A tryptophan sits on a helix of UPF0147 family protein, from a Candidatus Woesearchaeota archaeon, and our starting nanobody gathers side chains from two of its binding loops around that one ring. All structures and binding effects here come from computer modelling, with nothing measured in the lab.

Target: MQNTVNTVDTIVGMLSQIQEDFSVPKSIRDKIKSTISILADSGADATIKCDRSLQELDDIASDPAIPVYIRTQIWNILSILESDK

Starting nanobody: QVQLQESGGGLVQTGGSLRLSCKASGRTSSLLLVAWSRQAPGKQREFVASIDLIDGNTYYSGSVKGRFTVSRDNAKETVYLQMNDLKPEDSAVYYCAAADTDSTGGYRRALKYWGRGTQVTVSS

Folding the sequences together gives this model.
């Protein structure tokens, strides 16, 4: 994982937009809120936060209740998190 | 069933530009996302850029943001990667890949269709 200060801010911004989209099921929005909390935790190591966030987002993208347009947004967030150097 | 074919690779000097094309054929109406990845010798394949075919938004890895632009031409069923200000570190085989409505799981598993790749070589 590269230096992630701007990347984390970008990811949190993208996740926050999903969390505020009330066409998204509450169960998905709650999981997004959890992922934001992980990324915002100032007391945890950046690599650990990234790994936990990758796991949660992977689970969210696999959830059968997820709307298709949200699944693609989650895929793009995952790709940024996994590839950032 | 979808087939992807990259073109536009080649040799270019540092600071130069190339435009890659990814032409899709087959059942392309089911595609949700087209992504560009690259792999340099001895390295793992890495995400470069993507375009979400639902909302048209584009996404970039930190290493290419501001230099590369992905776009699409729906009439030609083609996605482009404009690469500007190329650096030796950008040298790799570039692949386009796609996810469709049947794709599941995380990002890596979701990309079901892959092109054969096109070589980009940036000389110093």
């Amino acid at each position: 994982m590269q230096n992630t200060v701007n990347t984390v801010d970008t990811i949190v911004g993208m996740l926050s937009q999903i969390q505020e989209d009330f066409s998204v099921p509450k169960s998905i929005r709650d999981k997004i809120k959890s992922t934001i909390s992980i990324l915002a935790d100032s007391g945890a190591d950046a690599t650990i936060k990234c790994d936990r966030s990758l796991q949660e987002l992977d689970d969210i993208a696999s959830d059968p209740a997820i709307p298709v347009y949200i699944r693609t947004q989650i895929w793009n967030i995952l790709s940024i998190l996994e590839s950032d150097k | 069933q979808v087939q992807l074919q990259e073109s536009g690779g080649g040799l270019v000097q540092t600071g130069g530009s190339l435009r890659l094309s990814c032409k899709a054929s087959g059942r392309t109406s089911s595609l949700l996302l087209v992504a560009w990845s690259r792999q340099a010798p001895g390295k793992q394949r890495e995400f470069v850029a993507s375009i979400d075919l639902i909302d048209g938004n584009t996404y970039y890895s930190g290493s290419v943001k501001g230099r590369f632009t992905v776009s699409r031409d729906n009439a030609k069923e083609t996605v482009y990667l404009q690469m500007n200000d190329l650096k030796p570190e950008d040298s790799a085989v570039y692949y386009c890949a796609a996810a469709d409505t049947d794709s599941t799981g995380g990002y890596r598993r979701a990309l079901k269709y892959w092109g054969r790749g096109t070589q980009v070589t940036v000389s110093s």

Residues are numbered sequentially along each chain, without an antibody scheme. The tryptophan is the target's Trp75, touched by the binder's CDR1 and CDR3, while CDR2 meets the nearby Thr72 and Asn76. Each mutant is compared with the parent sequence, meaning the best design so far.

Here is the prediction for Y59G with Y107H: binding is sharply down. In the parent, the binder's Tyr59 in CDR2 rests against the target's Met14, Asn76 and Ile80, and Tyr107 in CDR3 covers Trp75, Leu78 and Ser79. Glycine removes one ring and histidine makes the other smaller and more polar. The model cannot place this mutant reliably, and either substitution could be responsible.

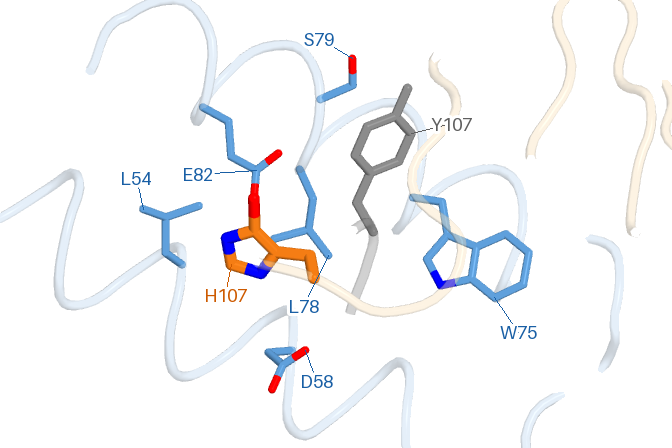
Y107H near the target's Trp75, Leu78 and Ser79, with the old side chain gray, the new one orange and target residues blue. Here and below, any dashes link polar atoms that lie close in one sampled model; the discussion ignores those that don't recur across predictions.

Against the target, the Y59F and G105T mutant is predicted to perform far worse than the parent sequence. Phenylalanine keeps the ring at 59 but drops its hydroxyl. Threonine adds a branched side chain in CDR3, where Gly105 hydrogen-bonds to the target's Trp75 through its backbone. Crowding there is plausible, but no dependable complex emerges, and the two effects cannot be separated.

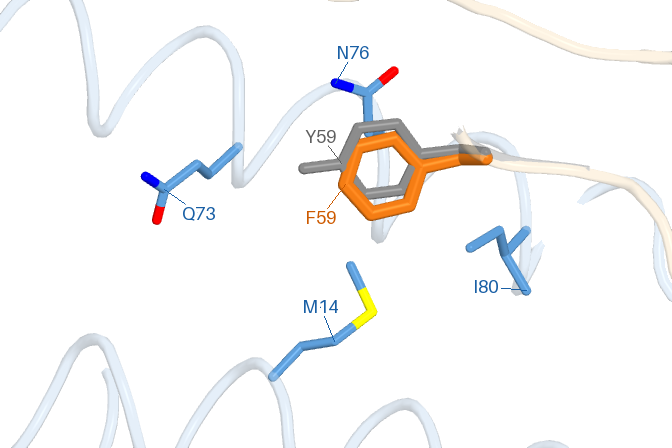
Y59F laid onto the parent's pose, beside the target's Met14, Asn76 and Ile80.

What Y59T alone does to predicted binding is reduce it. Again the docking is uncertain. Threonine is probably too short to span the target's Met14, Asn76 and Ile80 as tyrosine does.

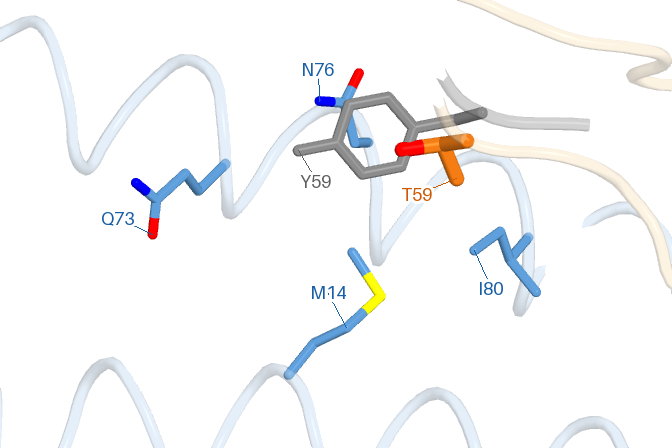
Y59T with the target's Met14, Gln73, Asn76 and Ile80.

For L33F, the call is that modelled binding goes up. This CDR1 position touches the target's Trp75 before and after, but an aromatic ring may offer the tryptophan a broader surface. Neighbours adjust too: the binder's Ser50 moves its hydrogen bond from Asn76 to Ser79, Phe47 reaches Glu82 and Asp52 settles against Asn76, while Ile54 leaves Val68. L33F joins the parent sequence.

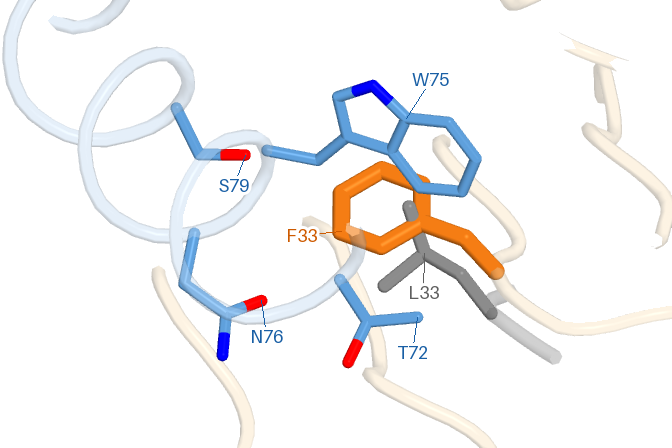
L33F among the target's Thr72, Trp75, Asn76 and Ser79.

The D55Y and R109K mutant is expected to perform much worse than its parent. In CDR2, the new Tyr55 reaches the target's Tyr69, where aspartate only grazed Asn76. In CDR3, however, Arg109 had a salt bridge to the target's Asp58 and a hydrogen bond to Ser62, and lysine merely brushes Asp58. Losing arginine's forked, multi-donor tip is a likely cost, though the pairing leaves this unproven.

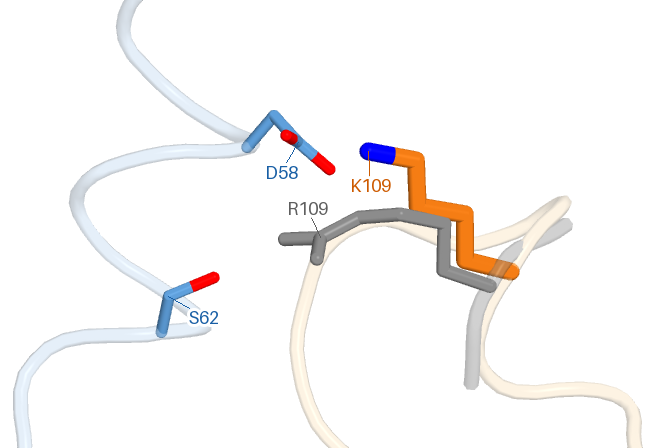
R109K beside the target's Asp58 and Ser62.

The computed effect of T104Y is to improve binding. The binder's Thr104 in CDR3 makes only glancing contact with the target's Ala61, Ser62 and Arg71. Tyrosine lies against Ser62, Arg71 and the loop residues Asp63, Pro64 and Ile66. A long, flat ring with a polar tip seems well suited to this partly greasy, partly polar patch. T104Y is carried forward.

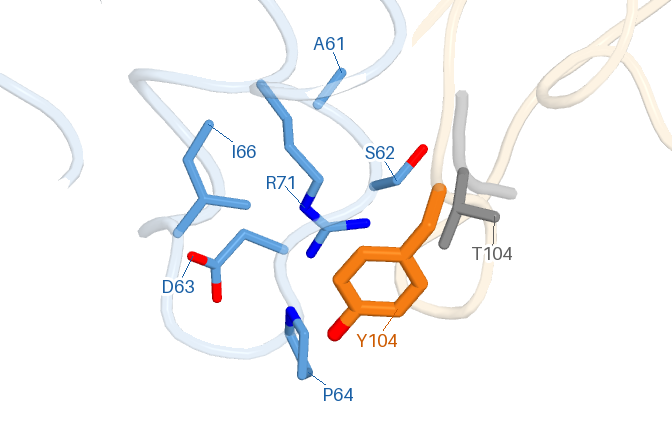
T104Y with the target's Ser62, Asp63, Pro64, Ile66 and Arg71.

With R109E, predicted binding is steeply down. The model finds no convincing arrangement for the pair. Glutamate puts a negative charge where the binder's arginine paired with the target's Asp58, presumably turning attraction into repulsion.

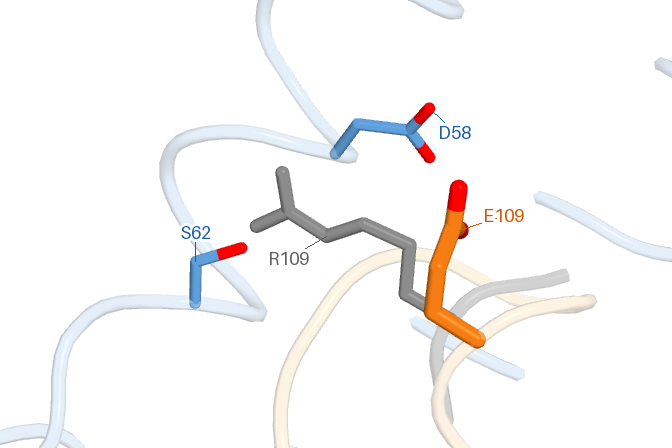
R109E near the target's Asp58 and Ser62.

The S103T mutant fares far worse than the parent sequence in the model. The binder's Ser103 in CDR3 nestles against the target's Trp75 and makes a backbone hydrogen bond to Arg71. Threonine adds just a methyl group, yet the complex becomes uncertain, suggesting little room for a branch here.

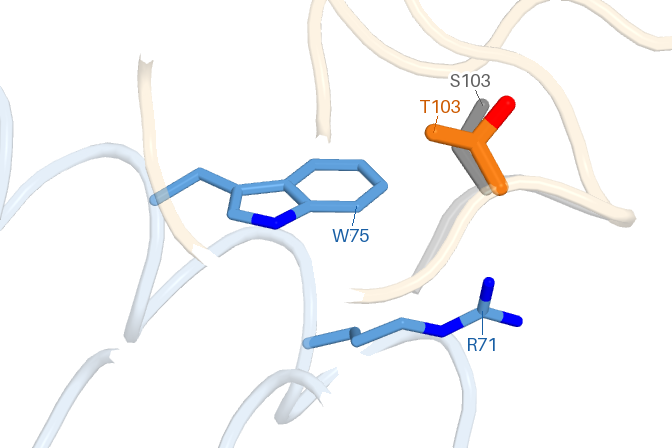
S103T next to the target's Arg71 and Trp75.

What F33L with Y107F does to computed binding is cut it heavily. The restored Leu33 still touches the target's Trp75, but the Ser50 bond to Ser79 and the Asp52 contact with Asn76, both of which arrived with Phe33, disappear. So does the backbone bond from the binder's Thr101 to Arg71. Phe107 gives up tyrosine's hydrogen bond to Ser79 and gains contact with Trp75. The reversal at 33 is a reasonable suspect, although it is not isolated here.

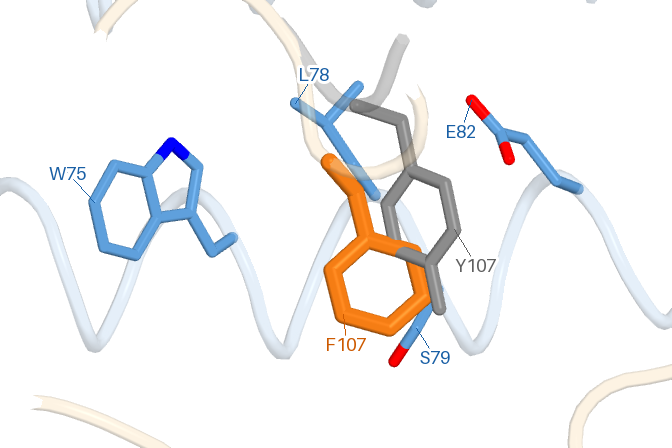
Y107F with the target's Trp75, Leu78, Ser79 and Glu82.

The forecast for D55F with Y107F is that binding rises. The binder's Asp55, by now hydrogen-bonded to the target's Gln73 and Asn76, becomes a ring lying across Tyr69, Thr72 and Gln73. Phe107 again forfeits the bond to Ser79, but stretches from Trp75 and Leu78 to Glu82. The framework's Gly62 also gains a backbone bond to the target's Ser83, while Tyr59 loses its hydrogen bond to Asn76. Broader packing appears to outweigh the lost polar contacts. Both substitutions enter the parent sequence and share the credit.

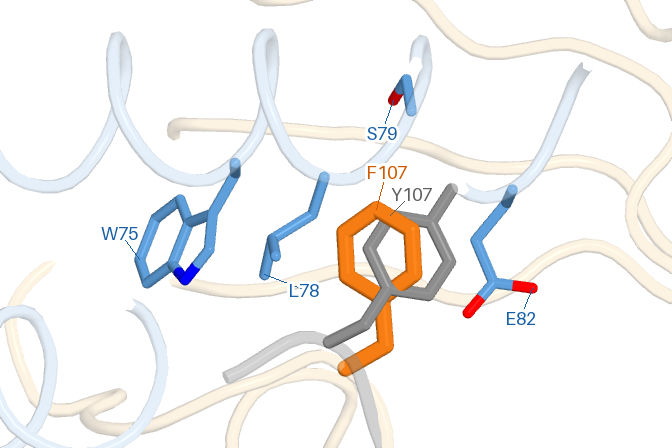
Y107F, in the mutant that also carries D55F, beside the target's Trp75, Leu78, Ser79 and Glu82.

Against the target, the Y104V form is predicted to do worse than its parent. Tyrosine reaches the target's Ser62, Ile66 and Arg71, whereas valine only skims Ala61 and Ser62. Valine is about the size of the original threonine, so reach seems to matter more here than greasiness alone.

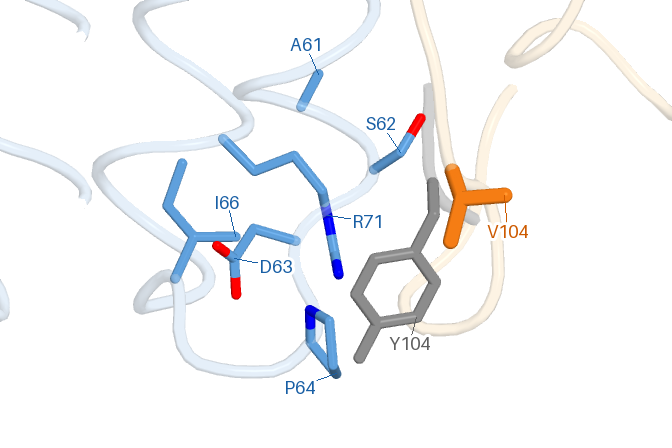
Y104V near the target's Ala61, Ser62, Ile66 and Arg71.

The modelled effect of L32I is to weaken binding greatly. Isoleucine at this CDR1 position keeps leucine's contacts with the target's Val68 and Trp75 and adds Thr72. Elsewhere some contacts come and others go, and they do not explain so large a drop.

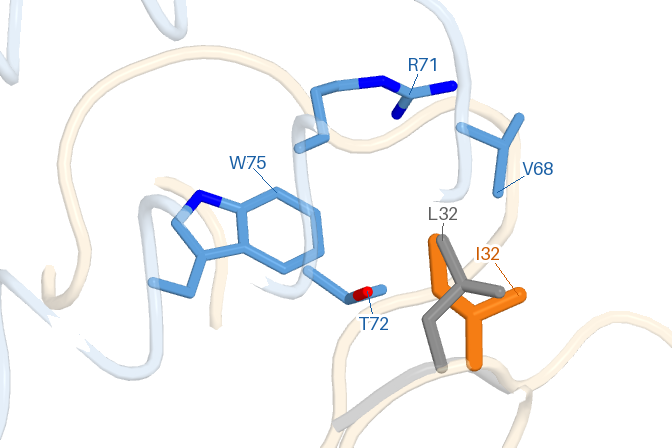
L32I among the target's Val68, Thr72 and Trp75.

Here is the prediction for D100I with T101Y: binding is far down. In the parent's CDR3, Asp100 sits at the fringe of the target's Arg71 and Trp75, and Thr101 bonds to Arg71 through its backbone. The bulkier replacements may distort the loop, but without a trustworthy complex neither can be singled out.

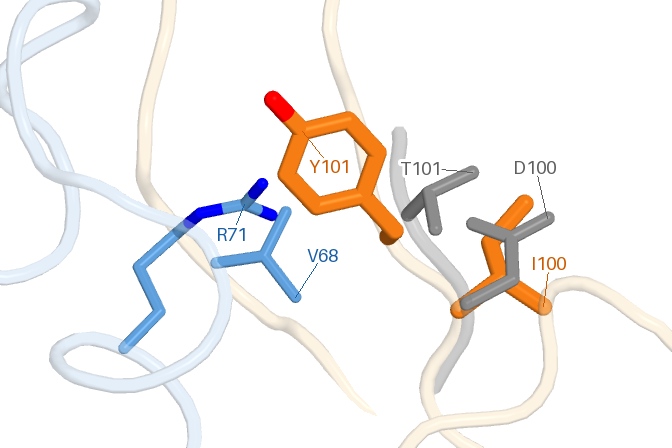
D100I and T101Y laid onto the parent's pose, near the target's Val68 and Arg71.

The L32F mutant is computed to perform much worse than the parent sequence. The ring keeps the target's Trp75 but trades Val68 for Thr72. The binder also loses the Phe55 contact with Gln73 and the backbone bonds from Gly62 to Ser83 and Ser103 to Arg71. Since isoleucine also does poorly, this spot may need leucine's particular shape.

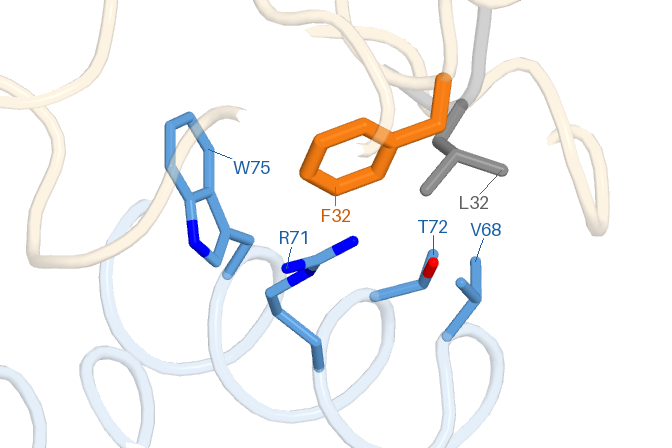
L32F with the target's Val68, Arg71, Thr72 and Trp75.

What F107M does to expected binding is lower it drastically. The binder's Phe107 spans the target's Trp75, Leu78, Ser79 and Glu82, and with methionine the model cannot settle on a complex. A flexible chain probably makes a poor stand-in for a rigid, flat ring.

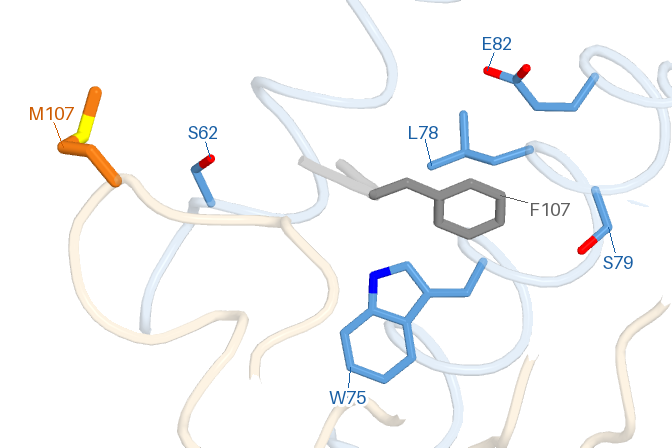
F107M laid onto the parent's pose, beside the target's Trp75, Leu78, Ser79 and Glu82.

For F33D with N57D, predicted binding is sharply down. A charge replaces the binder's ring against the target's Trp75, and another appears in CDR2, where Asn57 hardly meets Asn76. The docking is unreliable. Burying aspartate against tryptophan looks the costlier change, but that is an inference.

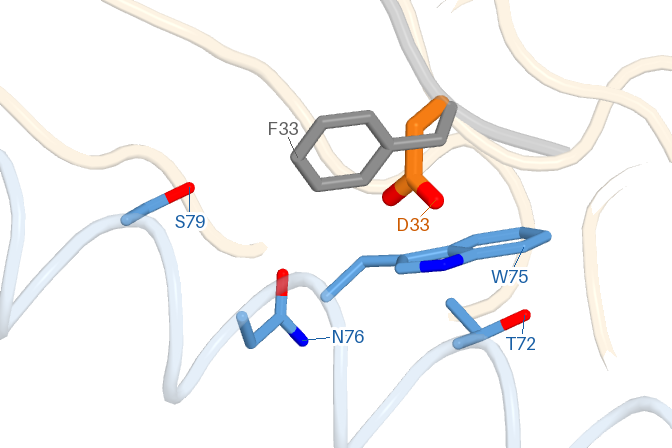
F33D laid onto the parent's pose, among the target's Thr72, Trp75, Asn76 and Ser79.

The best design overall carries L33F, D55F, T104Y and Y107F. Its interface is modelled with confidence, and it is predicted to bind far better than the starting nanobody.

Final nanobody: QVQLQESGGGLVQTGGSLRLSCKASGRTSSLLFVAWSRQAPGKQREFVASIDLIFGNTYYSGSVKGRFTVSRDNAKETVYLQMNDLKPEDSAVYYCAAADTDSYGGFRRALKYWGRGTQVTVSS

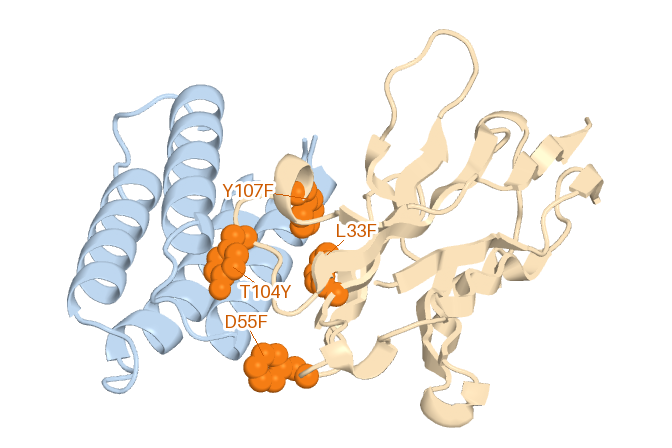
The final complex, with the target pale blue, the binder pale orange and the side chains that differ from the start as orange spheres.

The predictions favor a binder that encloses the target's Trp75, with leucine at 32, phenylalanine at 33, a small serine at 103 and an aromatic ring at 107. Around that core they favor more rings: Tyr104 reaching Ile66 and Arg71, Tyr59 over Asn76 and Ile80, and Phe55 against Tyr69, though Phe55 is supported only in partnership with Phe107. Arginine at 109 is the preferred match for the target's Asp58. They argue against short side chains at 59 and 104, early branching at 32 and 103, a ring at 32, methionine at 107 and a negative charge facing Asp58. On the weaker evidence of paired substitutions, they also favor keeping charge away from position 33 and leaving Asp100, Thr101 and Gly105 as they are.